**Forming a helix-and-loop interface on a bacterial response regulatory domain**

The target is a response regulatory domain-containing protein from Bacteria: MLILEDNLIWSGRLRQALRALGHEVEFVSEMPIEPSGHVAIINLSSPRLNPFDAVSKLREKGFLVIGHAGHKEKELWERGREAGCSRIVSNSELTFKLETILAELVP
The starting design is a 94-residue minibinder: SLTEEERYILKQIKRATKVLKRKTPGKKSVKDPLSVMEDFLKENGVSVDEEDEEDDAALDDVDEVEFTDEFIASMMQEIFMAMARVRRLRKARQ

Predicted starting complex, target first:
């Protein structure tokens, strides 16, 4: 599982939760040349990560892509949808409902 | 002077430290760690007290999240890891 996240507010809980669920995760601050896995989680609110380009490239490689952003950042939600996000969630949803989100996306 | 990478990591540390301070008023378990974080930022020319519109806009969802002891601990661990990374990068250039 690939995690494109550079915001220290969210990264710690995300790391802890994915480890507790038994996932092998790769945290990156930029798109790797040869990304491994089938699922990615991307912070859409982090322009330095070039998140919408990353969504498009990962979708071309067959990844399921979960984007996260603030629930009021409607433009980022729309852009993430247009770039090919399989699911977009709020930062709160990501924090509290991660297991449910993954179960719904990858049954 | 600071590299672009160091400035970026310091910005992420500042942002997370501001949120931690705001969400944990009077919490004794966070008081000393916050002081360490603020001293580190000051040592590198960054003040937590400075207003920044970009920082404020990025904070919208934090009020919807309960900062449990576990959330706080994981966040502090990430901040300290980022601080260590800045120190390592700066030492490598000396």
């Amino acid at each position: 599982m690939l995690i494109l996240e550079d915001n220290l507010i969210w990264s710690g809980r995300l790391r802890q939760a994915l480890r507790a669920l038994g996932h092998e995760v790769e945290f990156v601050s930029e798109m790797p040349i040869e990304p491994s896995g089938h699922v990615a989680i991307i912070n859409l609110s982090s322009p330095r990560l070039n998140p919408f380009d990353a969504v498009s490239k990962l979708r071309e490689k067959g990844f399921l892509v979960i984007g996260h952003a603030g629930h009021k950042e409607k433009e980022l939600w729309e852009r993430g949808r247009e770039a090919g996000c399989s699911r977009i969630v709020s930062n709160s949803e990501l924090t509290f409902k991660l297991e449910t989100i993954l179960a719904e996306l990858v049954p | 002077s600071l590299t672009e990478e160091e400035r970026y990591i310091l910005k992420q540390i500042k942002r997370a430290t501001k949120v931690l301070k705001r969400k944990t008023p009077g919490k004794k378990s966070v008081k000393d760690p916050l002081s360490v974080m603020e001293d580190f930022l000051k040592e590198n020319g960054v003040s937590v007290d400075e207003e920044d519109e970009e920082d404020d806009a990025a904070l919208d969802d934090v009020d919807e999240v309960e900062f449990t002891d576990e959330f706080i601990a994981s966040m502090m661990q990430e901040i300290f890891m980022a601080m260590a990374r800045v120190r390592r990068l700066r030492k490598a250039r000396q």

Domains of this family typically act as switches in bacterial signalling. The site combines the target's helical residues L8 to Q16, R48 and N91 to F96 with nearby loop residues, among them D6, N7, S29, G70 and H71. It offers greasy surface at L8, I9, W10 and F96, positive charge at R13, R15 and R48, and many polar groups. Every structure and every binding outcome described here is a computed prediction, and nothing has been measured.

The starting binder reaches this site with two helices and a loop. On its first helix, Y8 hydrogen-bonds to target D6, Q12 and A16 pack on L8, and V19 packs on I9. In the loop, D61, V62, E64 and V65 meet W10, H71, N91 and S92. On the last helix, F71, S74, M75, E78 and A82 run along the target's first helix. This design is the first current lead.

The first variant is Q12N/E78Q. Judged against the current lead, its predicted hold on the target is looser, so the lead stands. Binder E78 starts with a hydrogen bond to target S11, packing on S11 and G12, and a salt bridge with R15. Q78 keeps only the packing on G12 and adds some on L8. N12 still packs on L8 and gains a hydrogen bond to the backbone of D6. A likely reason for the loss is that glutamine carries no charge to pair with R15.

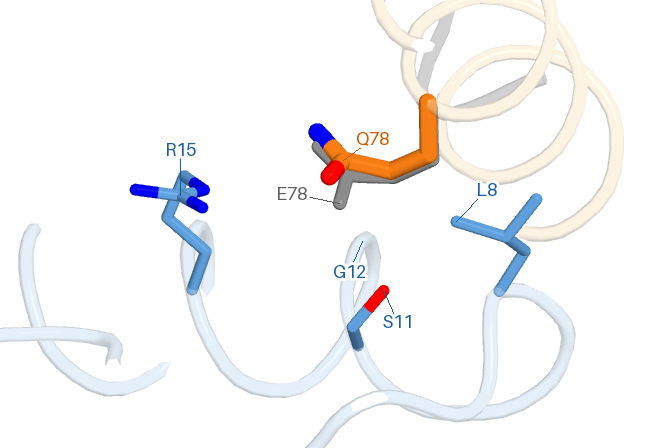
Close-up of E78Q, with the old side chain in gray, the new one in orange and target residues L8, S11, G12 and R15 in blue. Dashes in these pictures mark polar contacts in a single prediction; a bond that most other predictions lack is treated as absent in the text.

Next comes E70A/F71L/M81R: predicted weaker than the current lead, and not carried forward. F71 packs on target W10, R13 and T95, whereas L71 only grazes I9 and R13. Residue 70 has slight contact with Q16 before and after. M81 has no steady contact, but R81 sits close to target R15, and two positive charges there probably repel each other. The variant doesn't show how much each change contributes.

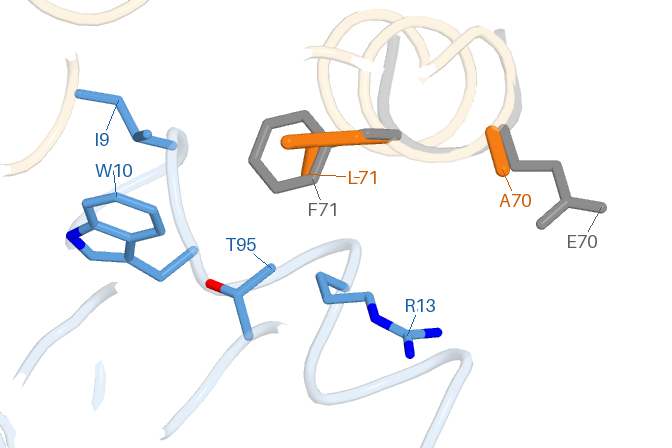
Close-up of F71L and E70A, with target residues I9, W10, R13 and T95.

The A16F/F71M/E78Q variant is expected to weaken binding by a large margin, and the lead is kept. In the lead, A16 packs on target L8, F71 covers W10, R13 and T95, and E78 pairs with R15. With all three replaced, the prediction no longer settles on a reliable bound arrangement, so the new contacts can't be read. Phenylalanine is much larger than alanine and may not fit where A16 lies against the target, but the three changes can't be separated.

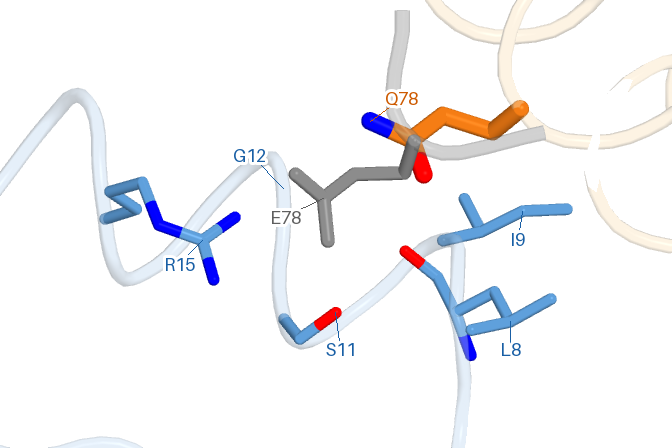
Close-up of E78Q, with target residues L8, I9, S11, G12 and R15.

With L59S/E66D/E78Y, the binder is predicted to be less sticky toward the target, and the lead stays as it was. Y78 still packs on S11 and G12 but loses both the hydrogen bond to S11 and the salt bridge with R15. S59 makes only slight contact with I9, and D66, like E66, just brushes F96. D61 gains a hydrogen bond to the backbone of S92. Tyrosine's bulk apparently doesn't make up for the missing negative charge at 78.

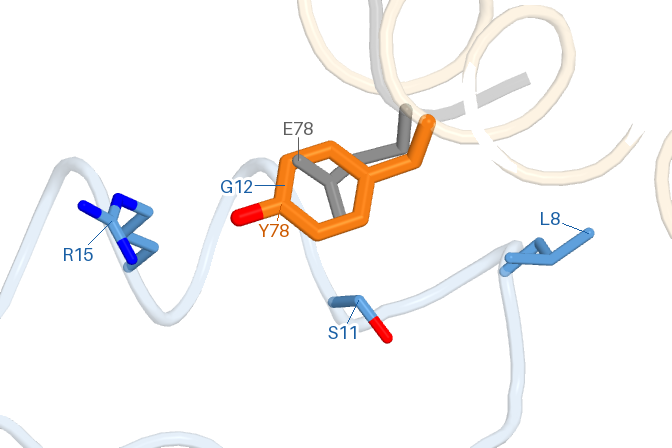
Close-up of E78Y, with target residues L8, S11, G12 and R15.

Due to E66M/E78D, the interaction is undermined, according to the prediction, and the change is dropped. Here the charge at 78 survives: D78 keeps the hydrogen bond to S11 and the salt bridge with R15, and adds a hydrogen bond to the backbone of G12. What goes is the packing on S11 and G12, perhaps because aspartate is shorter than glutamate. M66 touches F96 as lightly as E66 did, so it offers no clear explanation.

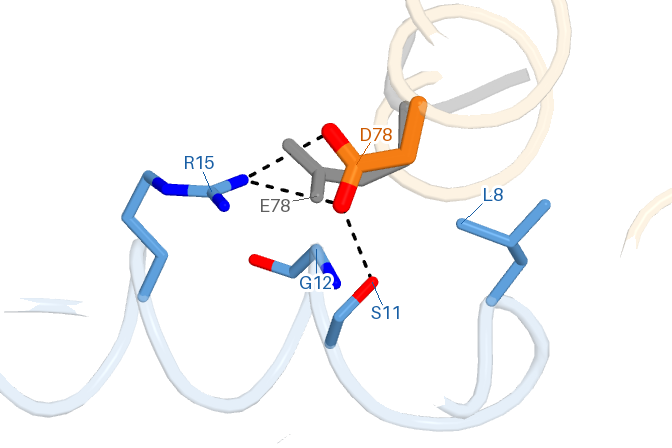
Close-up of E78D, with target residues L8, S11, G12 and R15.

The next variant is E5K/S35K/E66P. Judged against the current lead, its predicted hold is firmer, and it becomes the new lead. The visible difference is in the loop, where P66 packs on target F96 while E66 had only brushed it. An uncharged, nonpolar side chain plausibly suits that aromatic surface better than an acid does. Neither K5 nor K35 makes steady contact in this model, so any share they have in the gain isn't explained by contacts.

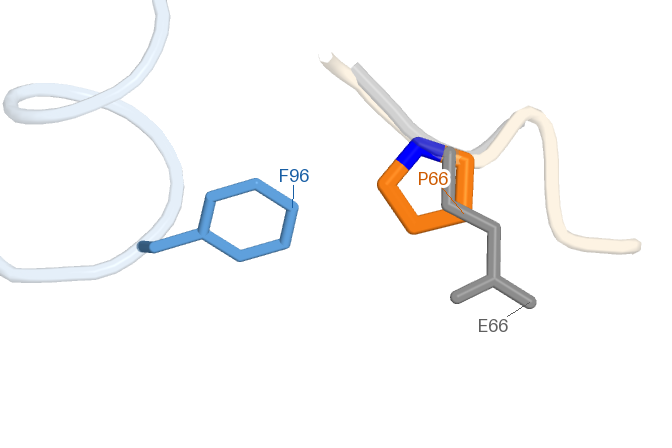
Close-up of E66P, with target residue F96.

Q12N/D61N/F71I against this lead: predicted much weaker, and set aside. D61 had packed on W10, G70 and N91 and hydrogen-bonded to both H71 and N91, but N61 makes only glancing contacts. I71 keeps no more than a light touch on T95, N12 loses its packing on L8, and A82 also leaves L8. E64 gains a hydrogen bond to the backbone of H71. The breadth of the losses probably outweighs that gain, though no single change can be blamed.

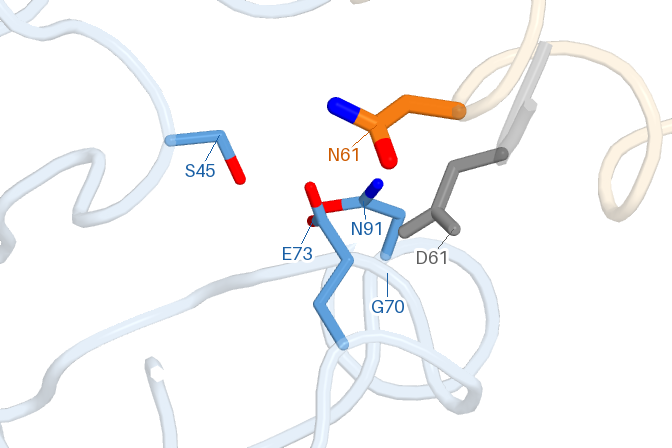
Close-up of D61N, with the old binder laid onto the new pose and target residues S45, G70, E73 and N91.

E4W/Q12N is expected to weaken binding, again by a large margin, so the lead is retained. In the lead, E4 forms a salt bridge with target R48, and Q12 packs on D6 and L8. The model gives no dependable placement for the altered binder, which leaves the new contacts unknown. Tryptophan can't supply the negative charge that pairs with R48, which may be part of the problem.

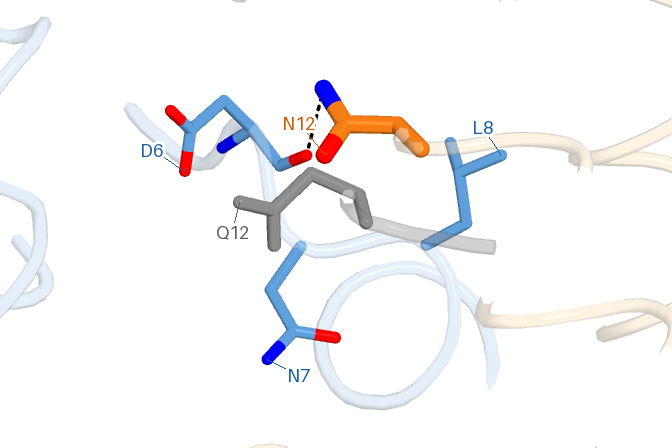
Close-up of Q12N, with target residues D6, N7 and L8.

In the E64Q/E78W variant, the binder is predicted to be far less sticky toward the target, and the lead holds. E64 had hydrogen-bonded to S92, and E78 had joined S11, G12 and R15. Once more the predicted complex is too uncertain to show what replaces them. Tryptophan is bulky and uncharged, so it probably suits the ground beside R15 poorly, but E64Q may contribute as well.

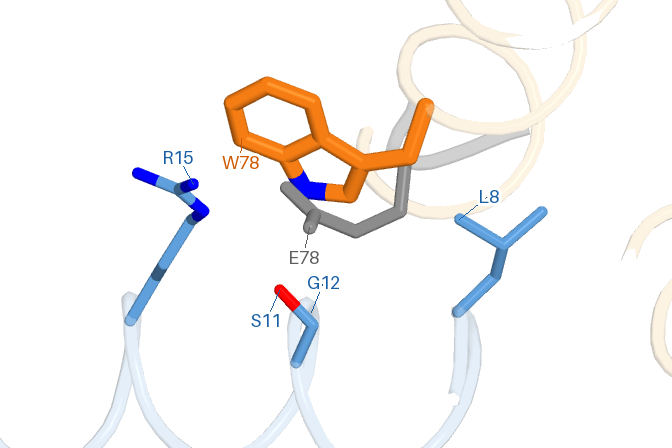
Close-up of E78W, with target residues L8, S11, G12 and R15.

Due to V19A/D61S, the predicted interaction is essentially undisturbed, and the lead isn't replaced. A19 still packs on target I9. S61 gives up the hydrogen bonds to H71 and N91 and only skims W10, G70 and N91, while A82 loses its packing on L8. In return, E64 hydrogen-bonds to the backbone of H71 and V65 packs on N91. These gains may offset the losses, which would mean that D61's contacts can be partly replaced by its neighbors.

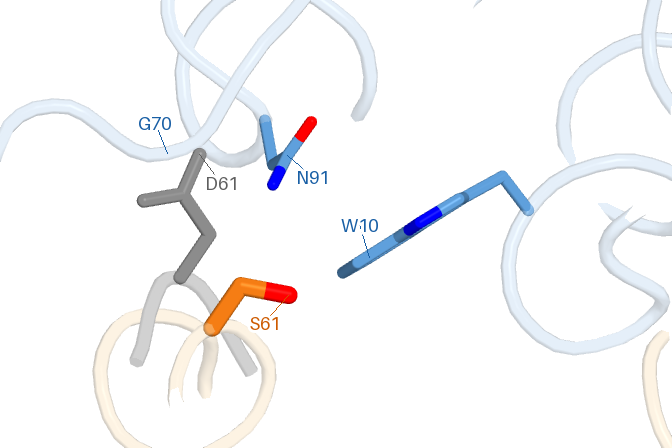
Close-up of D61S, with the old binder laid onto the new pose and target residues W10, G70 and N91.

F71L/M75I follows. Judged against the current lead, its predicted hold is firmer, and both changes are carried forward. L71 packs on R13 but gives up W10 and T95, and I75 packs on I9 as M75 did. Elsewhere, A16 gains packing on I9, and the backbone of A58 forms hydrogen bonds to N7 and W10. D61 loses its packing on G70 and its hydrogen bonds to the backbones of H71 and N91. The smaller side chain at 71 may allow a better overall fit, although M75I could matter just as much.

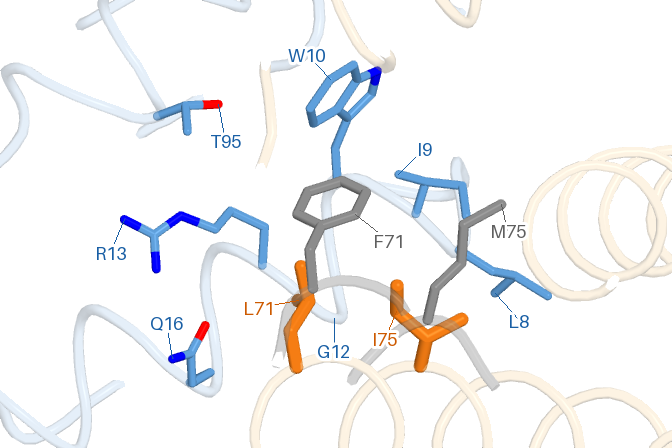
Close-up of F71L and M75I, with target residues L8, I9, W10, G12, R13, Q16 and T95.

E4L/L59N against the new lead: predicted much weaker, and not kept. L59 packs on target I9. N59 trades that for a hydrogen bond to N7, while D60 loses its hydrogen bonds to H71 and D61 its packing on S92. E4 had only a slight contact with R48 in this lead, and L4 has none. Polar asparagine is probably a poorer partner than leucine for the greasy I9.

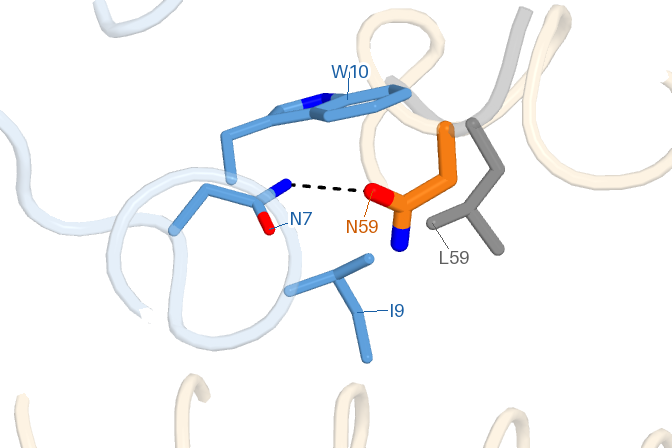
Close-up of L59N, with target residues N7, I9 and W10.

V19T/R85K is expected to weaken binding, and the lead remains. T19 still packs on target I9, so the clearer difference is at 85, where R85 hydrogen-bonds to S29 and K85 merely grazes it. Lysine preserves the positive charge, which suggests that charge alone doesn't replace the arginine's contact. Threonine's added polarity against I9 could also play a part.

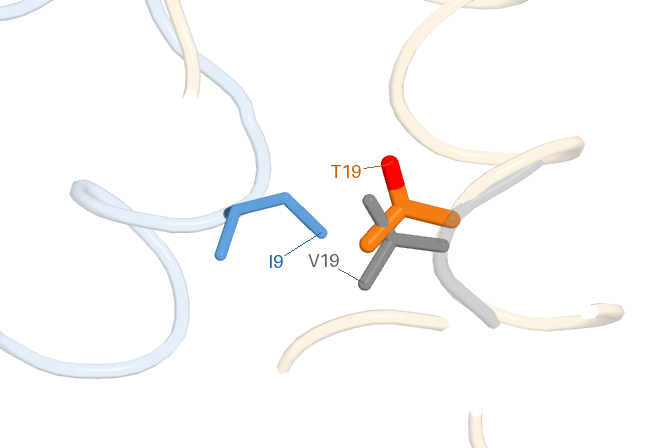
Close-up of V19T, with target residue I9.

With Y8F/P66K, the binder is predicted to be less sticky toward the target, and the lead is unchanged. F8 keeps the packing on D6 and R48 but loses the hydrogen bond to D6, since phenylalanine lacks tyrosine's hydroxyl. K66 loses the packing on F96, and L59 comes away from I9. The variant can't say which change costs more.

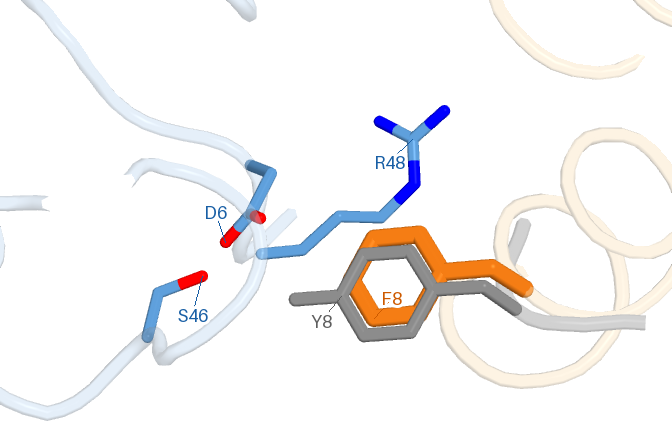
Close-up of Y8F, with target residues D6, S46 and R48.

Due to R15Y/A58I/R85Q, all on the binder, the interaction is undermined in the prediction, and the lead stays. Y15 gains packing on target I9, and D61 gains a hydrogen bond to N91. Against that, residue 58 loses its backbone hydrogen bonds to N7 and W10, Q85 loses the one to S29, and Q12, L59 and D60 each lose packing. Isoleucine's extra bulk may keep the backbone at 58 from its close approach.

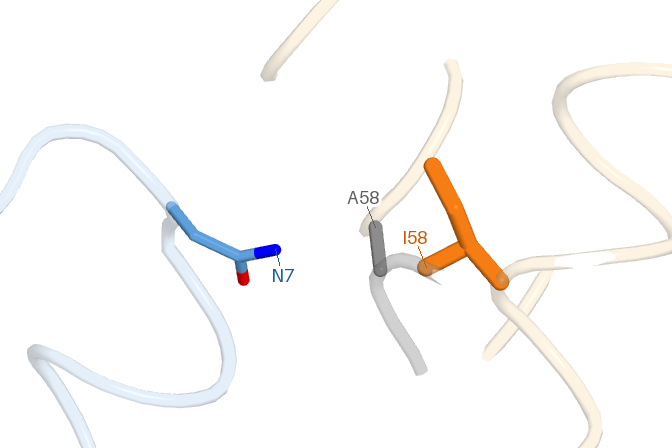
Close-up of A58I, with target residue N7.

The K14R/N44F variant comes next. Judged against the current lead, its predicted hold is firmer, and it takes over as lead. Neither position has steady contact with the target before or after, so the contacts don't explain the gain.

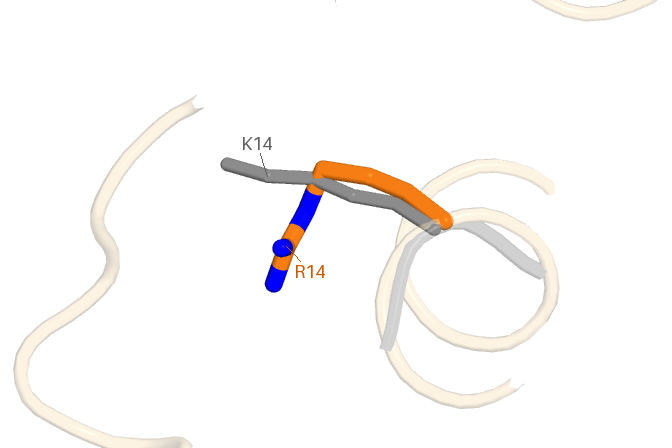
Close-up of K14R, with no target residue close enough to be drawn.

Q12H/L71W against this lead: predicted much weaker, and rejected. On paper the new side chains do well. H12 hydrogen-bonds to D6, and W71 packs on I9, W10, R13 and T95 and hydrogen-bonds to the backbone of I9. But H12 loses L8, L59 loses I9, A58 loses its backbone hydrogen bond to W10, and D60 loses one to the backbone of H71. A large tryptophan may gain local contact at the expense of its neighbors.

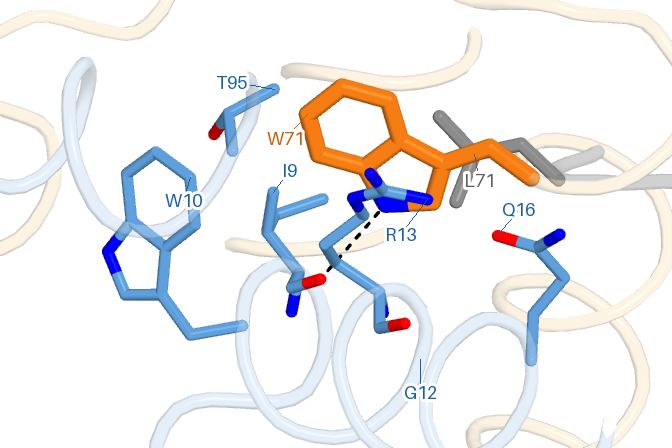
Close-up of L71W, with target residues I9, W10, G12, R13, Q16 and T95.

The overall best is therefore the lead that carries E5K, K14R, S35K, N44F, E66P, F71L and M75I, and it is predicted to bind far better than the starting design: SLTEKERYILKQIRRATKVLKRKTPGKKSVKDPLKVMEDFLKEFGVSVDEEDEEDDAALDDVDEVPFTDELIASIMQEIFMAMARVRRLRKARQ

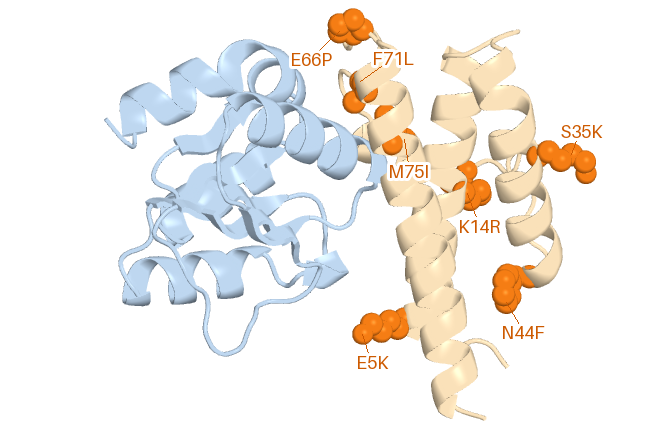
The whole final complex, with the target in pale blue, the binder in pale orange and the side chains that differ from the start as orange spheres.

What this target wants, as far as the predictions go, is a close fit along its first helix with a few well-placed charges. They favor glutamate at binder position 78, beside S11, G12 and R15: glutamine, tyrosine, aspartate and tryptophan all appear in weaker variants, though never alone. Extra positive charge near R15 looks best avoided. Position 12 seems to suit glutamine, which reaches D6 and L8, and Y8 adds a hydrogen bond to D6. Small or medium nonpolar side chains suit A16, V19, L59 and I75 against L8 and I9. At 71, leucine succeeds alongside I75 but not alongside E70A and M81R, so its value depends on context or company.

In the loop, proline at 66 is favored against F96 over acidic, methionine or lysine side chains. D60, D61 and E64 serve the polar patch around H71, N91 and S92, yet serine at 61 is tolerated when paired with V19A. Alanine at 58 and arginine at 85 also look worth keeping. K35, R14 and F44 arrive with gains that no contact explains, while K5 forms a salt bridge with E30 only in the final model, so these four are weaker grounds for a general rule. The broadest caution is that more contact at one position doesn't ensure a better predicted binder if neighboring contacts are lost.